The target is a bacterial DUF4288 domain-containing protein.

Target sequence: MNQEVLMPWFAASAIMFVKYKDGKQNGYPVWENVHLIEATTPEEAEQKAIKRAKEDEGDSSGSFVWNDRPATWMFAGIRKILAVSHPDLNGTQFDGAEVTFSEFEVTTEADLNALVNGEDVRILYCAD

Starting minibinder sequence: SLSIQELLDLIYNVQSELVEQLPEEEWESNIDELVEKAGKKVMGRPFPPRSKNVKQFYKLLVQAIIEKKKEENQ

Predicted structure:
Amino acid sequence: MNQEVLMPWFAASAIMFVKYKDGKQNGYPVWENVHLIEATTPEEAEQKAIKRAKEDEGDSSGSFVWNDRPATWMFAGIRKILAVSHPDLNGTQFDGAEVTFSEFEVTTEADLNALVNGEDVRILYCAD
Amino acid sequence: SLSIQELLDLIYNVQSELVEQLPEEEWESNIDELVEKAGKKVMGRPFPPRSKNVKQFYKLLVQAIIEKKKEENQ
């Protein structure tokens, strides 16, 4: 009765995008990064995931380039949070860990917002 | 495509199998090779460029698996 999950885990899908520094944003390269988050509620997991995803923002001290253009990674939002479990996920070292990612592109800012909000959107799925 | 839960289970099972193919005294010294082999088995290819964070997750998981198996052998 009272011996269920004591250390709940969540998988949070963070949407990151490439912002070009020249201001000519003719497309949005996107990574969907999936993080493991230890939390007691989905609301707590979302807040922790936002903090973790923001750690991935940056331009590598000004050296980051995408498609030969100076750029920076920006956090757009948490698209999805799902409860997950595995009996051997013990310890704080897994909290925030990135377990997989997907790379794609959307065309417009409206498409980026639709993606983050879990709405239907056309994407260019990038093969690795 | 696999759900995230299915992916986690697959990574764990592949890493556990690979560890069991080595003698215990070789586990710690082969962590990087175990990670690379697990990634190739799970993804069907080597880790792609810019996958450092995911590779680190594989490393954390195999270290935890090794620790658990050492405790079971005590």

All structures and effects described here come from a structural model, so they are plausible predictions that no experiment has verified.

## Design 1: V54->L

Problem: Explain whether the binder's V54->L variant gains or loses affinity for the target compared with the starting design.

Solution: It loses much of its predicted affinity. V54, in the binder's third helix, rests against the target's E98, V99, T100 and F101. With leucine, the model finds no reliable binding arrangement, suggesting that this spot suits a compact side chain. V54 stays.

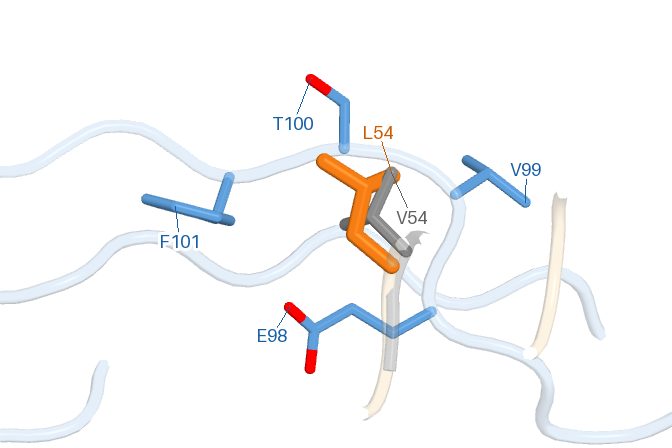
V54->L beside target residues E98 to F101, with the old side chain gray, the new one orange and the target's residues blue. These views use one predicted model apiece and draw its polar contacts as dashes; a bond that most other predictions lack is treated as absent in the text.

## Design 2: L8->I

Problem: Does L8->I reduce the binder's affinity for the target?

Solution: No, predicted affinity increases. L8, in the first helix, lies against the target's hydrophobic L36, V84 and V99. Isoleucine keeps only V84, while the binder's Q5 gains contact with target V84 and its F57 with target E98. Branching nearer the backbone may let the neighbors settle better. This becomes the best design so far.

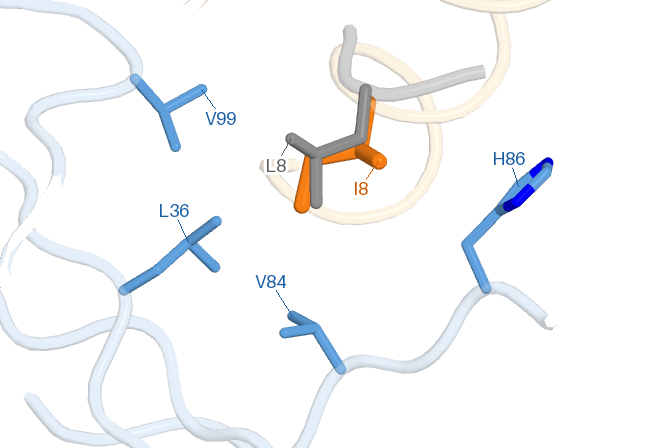
L8->I with the target's L36, V84, H86 and V99.

## Design 3: N53->K and V54->Q

Problem: How do N53->K and V54->Q together change affinity relative to the best design so far?

Solution: They probably lower it, by the model's estimate. In the third helix, K53 still touches target E98 but trades asparagine's hydrogen bond to it for a salt bridge with target D56. Polar Q54 retains only T100 from valine's patch on the target. The lost packing may outweigh the new charge pair, though the two effects cannot be separated. Neither mutation is kept.

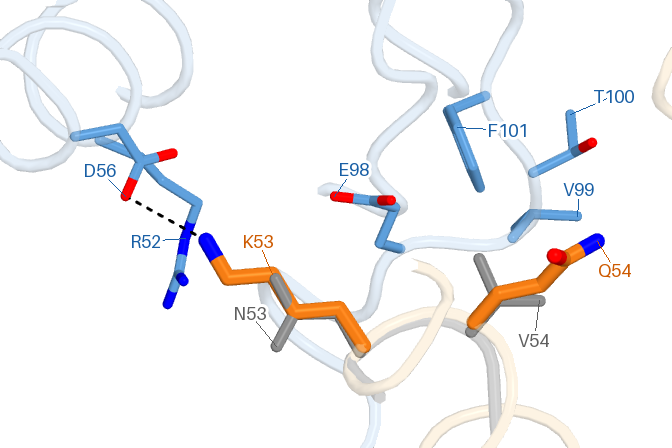
N53->K and V54->Q with the target's D56 and E98 to F101.

## Design 4: F57->M

Problem: Would F57->M tighten or loosen the grip on the target?

Solution: Loosen it, the model predicts. From the third helix, F57 reaches the target's L36, F94, A97, E98 and V99. Methionine loses L36 and F94, and a new contact between binder R50 and target F101 does not compensate. A slim, flexible chain seems to fill this largely hydrophobic site less well than a ring, so F57 stays.

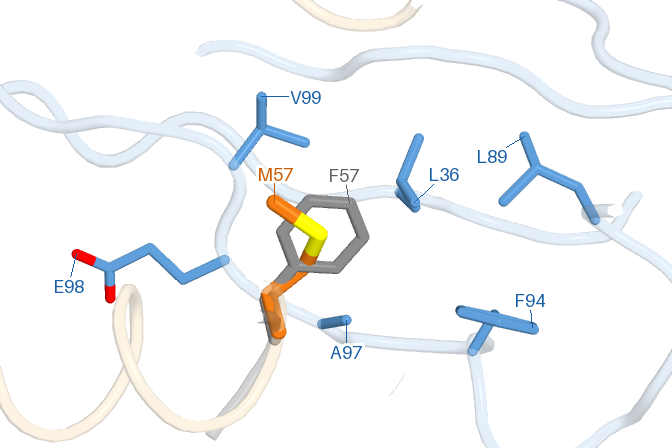
F57->M among the target's L36, F94, A97, E98 and V99.

## Design 5: I4->V and L7->D

Problem: Explain whether the variant with I4->V and L7->D gains or loses affinity compared with the best design so far.

Solution: It loses a great deal of predicted affinity. Both positions are in the first helix. V4 preserves isoleucine's contacts with target A11 and V34. L7 lies against target V99 and T100, whereas D7 only grazes T100. Putting a charge in place of hydrophobic packing is the likelier cause, although neither mutation is tested alone. Both are dropped.

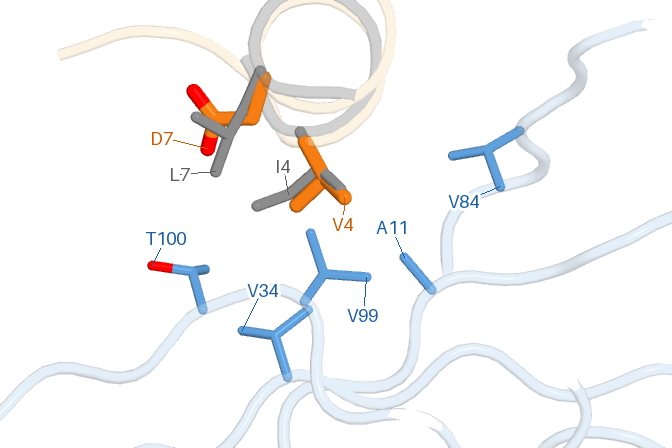
I4->V and L7->D near the target's A11, V34, V99 and T100.

## Design 6: I8->M and A64->Q

Problem: Do I8->M and A64->Q reduce the binder's affinity?

Solution: Yes, computed affinity decreases. M8 reaches beyond target V84 to L36, L89 and V99. In the third helix, A64 only brushes target D88 and F94, while Q64 settles against F94. However, binder F57 loses target E98, and binder K68 loses its packing with target D88. The longer side chains may crowd their neighbors out of place. Both are discarded.

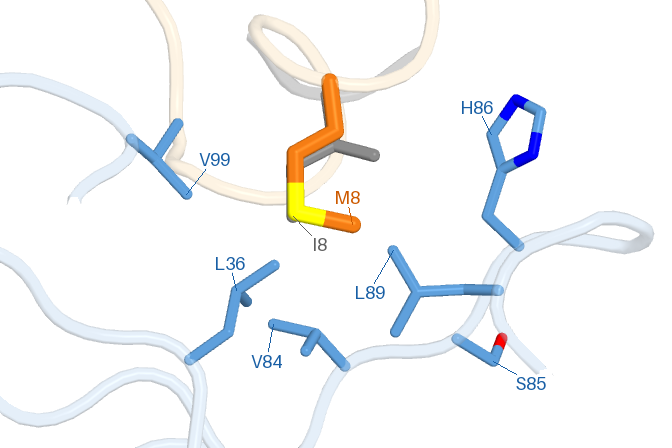
I8->M with the target's L36, V84, L89 and V99.

## Design 7: I8->V

Problem: How does I8->V change affinity for the target?

Solution: It is expected to lower it. Valine branches like isoleucine but is one carbon shorter. It gives up target V84 and makes only glancing contact with L89 and V99. The site seems to need isoleucine's reach as well as its shape, so I8 remains.

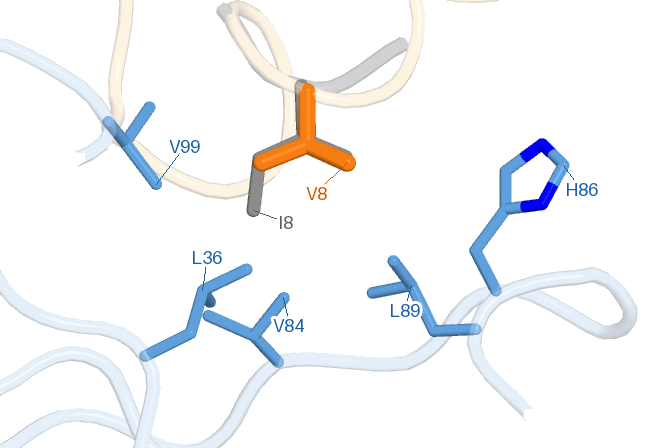
I8->V near the target's V84, L89 and V99.

## Design 8: Y12->R

Problem: Would Y12->R tighten or loosen the grip on the target?

Solution: Loosen it greatly, according to the prediction. Y12, in the first helix, lies against the target's H86 and D88 and hydrogen bonds to D88. Arginine could in principle pair with that aspartate, yet the model cannot place the variant with confidence. This target loop may favor a flat ring over a flexible, charged chain. Y12 stays.

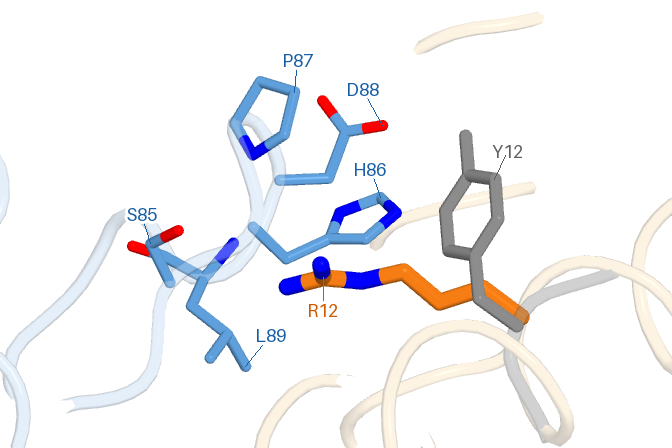
Y12->R, laid onto the earlier design's pose, beside target residues S85 to L89.

## Design 9: Q5->D and I8->L

Problem: Explain whether the variant with Q5->D and I8->L gains or loses affinity compared with the best design so far.

Solution: It suffers a large predicted loss. In the first helix, Q5 and I8 both touch target V84, and Q5 hydrogen bonds to the backbone of target S85. The variant has no dependable bound structure. Since the starting design docks with L8, suspicion falls on aspartate, which is shorter than glutamine and normally cannot donate a side-chain hydrogen bond. Neither mutation is kept.

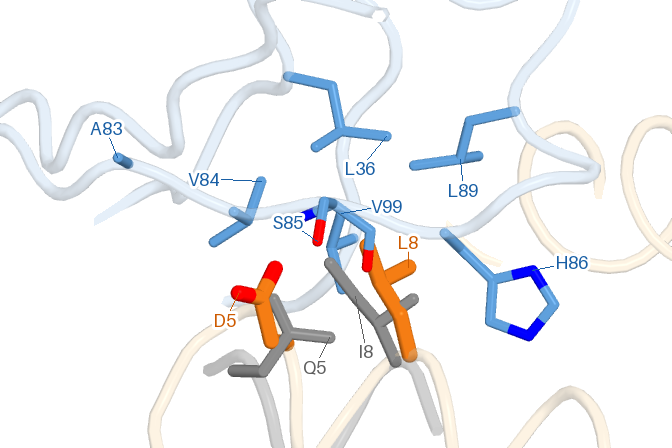
Q5->D and I8->L, laid onto the earlier design's pose, near the target's L36, V84, S85 and V99.

## Design 10: F57->W

Problem: Does F57->W reduce the binder's affinity?

Solution: No, predicted affinity seems steady. Tryptophan keeps all of phenylalanine's contacts, including target L36 and F94, and adds L89. The site apparently accepts a larger aromatic group without rewarding it. The best design so far keeps F57.

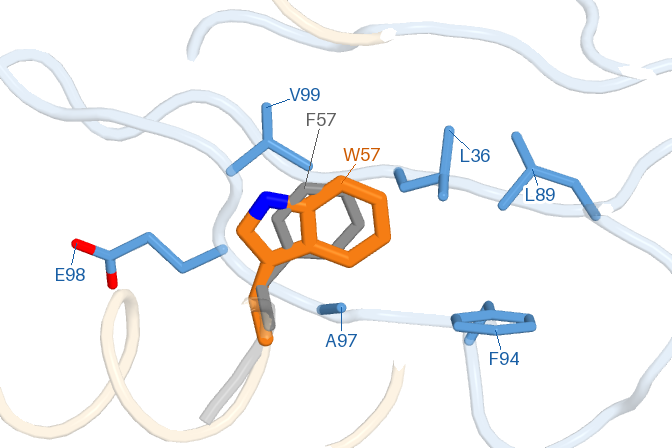
F57->W among the target's L36, L89, F94, A97 and V99.

## Design 11: Q5->Y and R50->Q

Problem: How do Q5->Y and R50->Q change affinity for the target?

Solution: They lower it sharply in the model. Q50, in the loop before the third helix, touches target W31 just as arginine does. Y5 lies against target S85 and H86 but lacks glutamine's backbone hydrogen bond. Binder I8 moves from target V84 to L36 and H86, and binder D9 gains a hydrogen bond to H86. Binder F57 and K68 lose their packing with target E98 and D88, respectively. Tyrosine may unseat the first helix, though losing arginine's charge could also matter. Both are dropped.

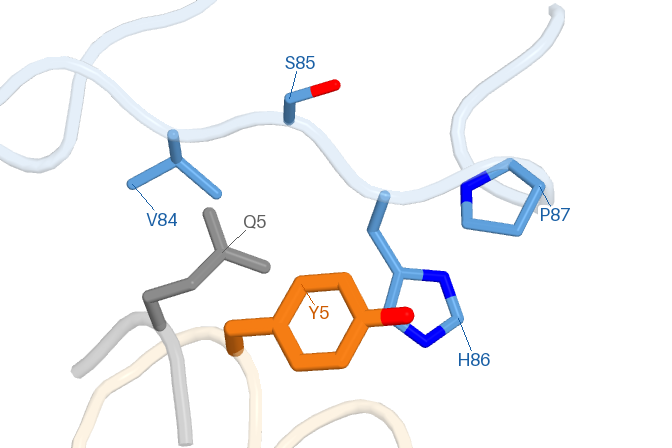
Q5->Y beside the target's V84, S85, H86 and P87.

## Design 12: Y58->K

Problem: Would Y58->K tighten or loosen the grip on the target?

Solution: Loosen it considerably, the model suggests. Y58, in the third helix, has no consistent contact with the target, yet with lysine no trustworthy complex emerges. The contacts do not explain this, though the ring may support the binder's own fold. Y58 stays.

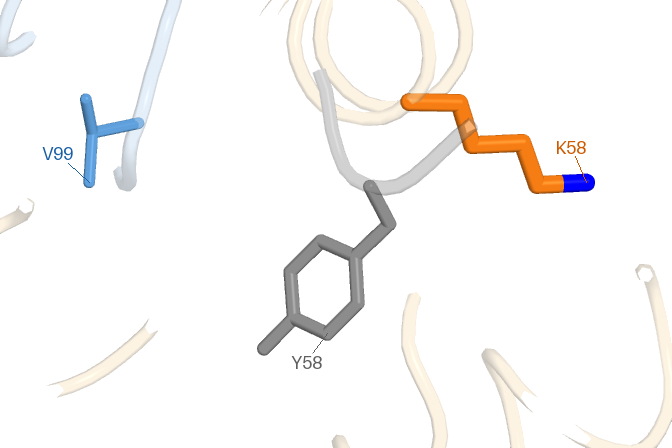
Y58->K, laid onto the earlier design's pose, with the target's V99.

## Design 13: R50->V and N53->L

Problem: Explain whether the variant with R50->V and N53->L gains or loses affinity compared with the best design so far.

Solution: It loses predicted affinity. V50 keeps arginine's contact with target W31 and adds F101. L53 still touches target E98 but cannot hydrogen bond to it, and binder F57 loses E98 too. These hydrophobic replacements may sacrifice useful polar interactions, though either could be responsible. Neither is kept.

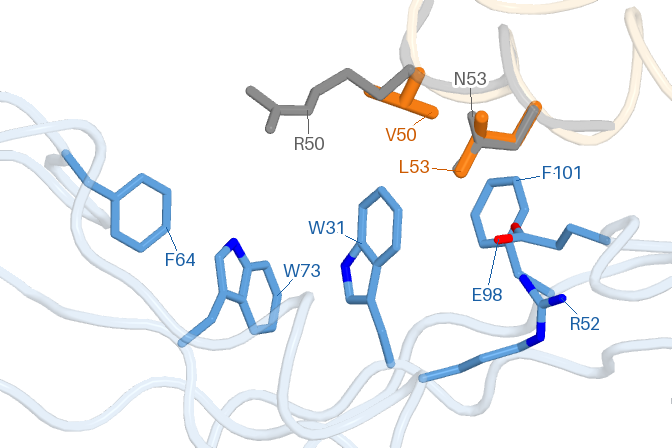
R50->V and N53->L with the target's W31, E98 and F101.

## Design 14: K40->E

Problem: Does K40->E reduce the binder's affinity?

Solution: No, computed affinity increases. Position 40 is in the second helix, where neither lysine nor glutamate makes lasting contact with the target. Contacts leave the gain unexplained, though reversing the charge might favor the binder's fold. E40 joins I8 in the best design so far.

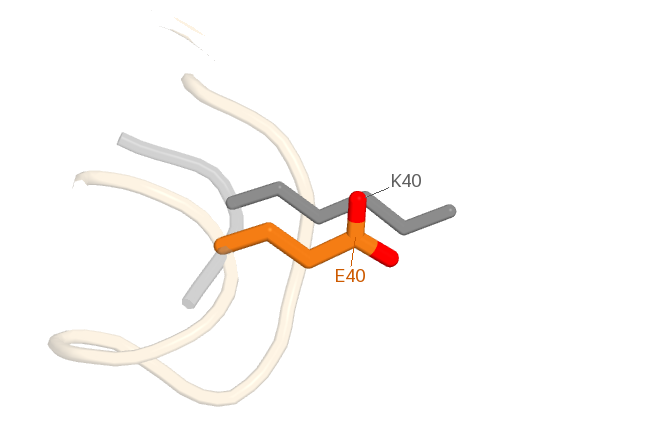
K40->E, with no target residue close enough to be drawn.

## Design 15: F57->L

Problem: How does F57->L change affinity for the target?

Solution: It is predicted to lower it substantially. Leucine touches the same target residues as phenylalanine, L36, F94, A97 and V99, and adds E98, so the contacts alone do not account for the drop. Taken with the methionine and tryptophan variants, it suggests that the site prefers a broad aromatic surface. F57 stays.

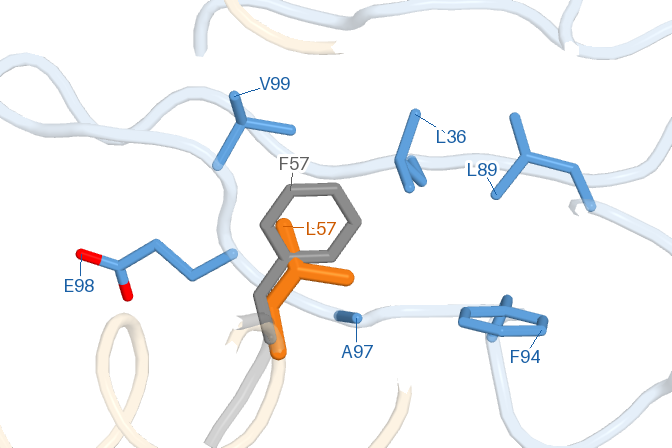
F57->L among the target's L36, F94, A97, E98 and V99.

## Design 16: F57->Y and L60->K

Problem: Would F57->Y and L60->K tighten or loosen the grip on the target?

Solution: Tighten it, the model predicts. Y57 preserves the ring's packing and adds target H86, with which it forms a hydrogen bond. One helical turn along, L60 touches target Q93 and F94, whereas K60 lies along T92 and F94 and hydrogen bonds to the backbone of Q93. Both new side chains pair a nonpolar body with a polar tip, which may explain the gain, though neither can be credited alone.

Binder Q5 also gains packing with target S85. Binder Y12 shifts from target H86 and D88 to P87 and L89, giving up its hydrogen bond. Both mutations enter the best design so far.

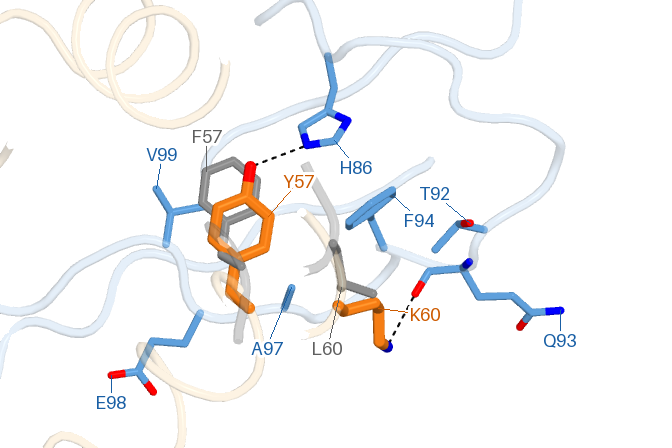
F57->Y and L60->K with the target's H86, T92, Q93 and F94.

## Design 17: P49->W

Problem: Explain whether the P49->W variant gains or loses affinity compared with the best design so far.

Solution: It loses heavily in predicted affinity. P49, in the loop before the third helix, just skims target F101, and tryptophan finds no stable partner. The binder shifts: its R50 leaves target W31, its V54 leaves F101, and its K60 loses the hydrogen bond to Q93. Proline's rigidity may hold the loop in shape, so P49 stays.

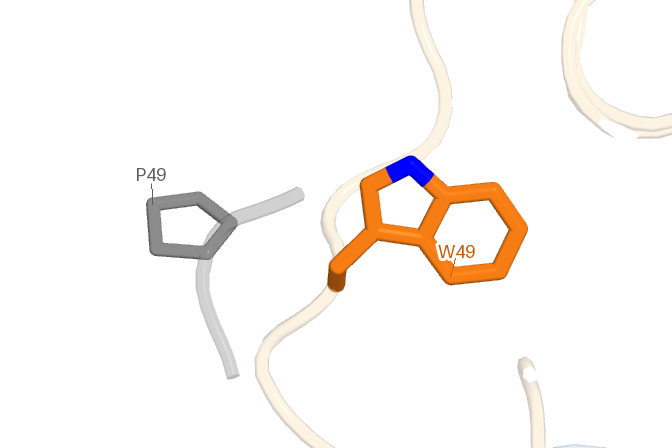
P49->W, with the old binder laid onto the new pose and no target residue close enough to be drawn.

## What the target wants from a binder

The best design overall is design 16, which carries L8->I, K40->E, F57->Y and L60->K. Its predicted binding is far stronger than that of the starting design, and its interface is modelled with confidence.

Final sequence: SLSIQELIDLIYNVQSELVEQLPEEEWESNIDELVEKAGEKVMGRPFPPRSKNVKQYYKKLVQAIIEKKKEENQ

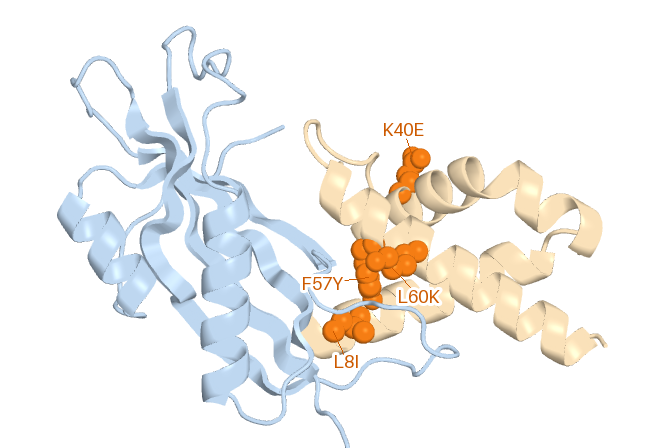
The final complex, with the target pale blue, the binder pale orange and the side chains that differ from the start as orange spheres.

The predictions favor an interface carried by the binder's first and third helices. In the first, they favor hydrophobic I4 against target A11 and V34, L7 against V99 and T100, and isoleucine at position 8 against V84. Glutamine at position 5 supplies a hydrogen bond to the target's S85 backbone, and the ring of Y12 covers the target's P87 and L89.

In the third helix, they favor polar N53 bonded to target E98, compact V54 against E98 to F101, and an aromatic residue at position 57 against L36, F94, A97 and V99. The preferred pairing is Y57 with K60, whose tips hydrogen bond to target H86 and the Q93 backbone. Outside these helices, the favored design keeps P49, holds R50 against target W31 and W66, and has glutamate at position 40.

The predictions argue against longer side chains at binder position 54, nonaromatic ones at 57, arginine at 12 and, less certainly, aspartate at 5 or 7. They also favor leaving P49 and Y58 alone, although these hardly meet the target. Across these designs, a well-fitting shape seems to matter more than touching additional target residues.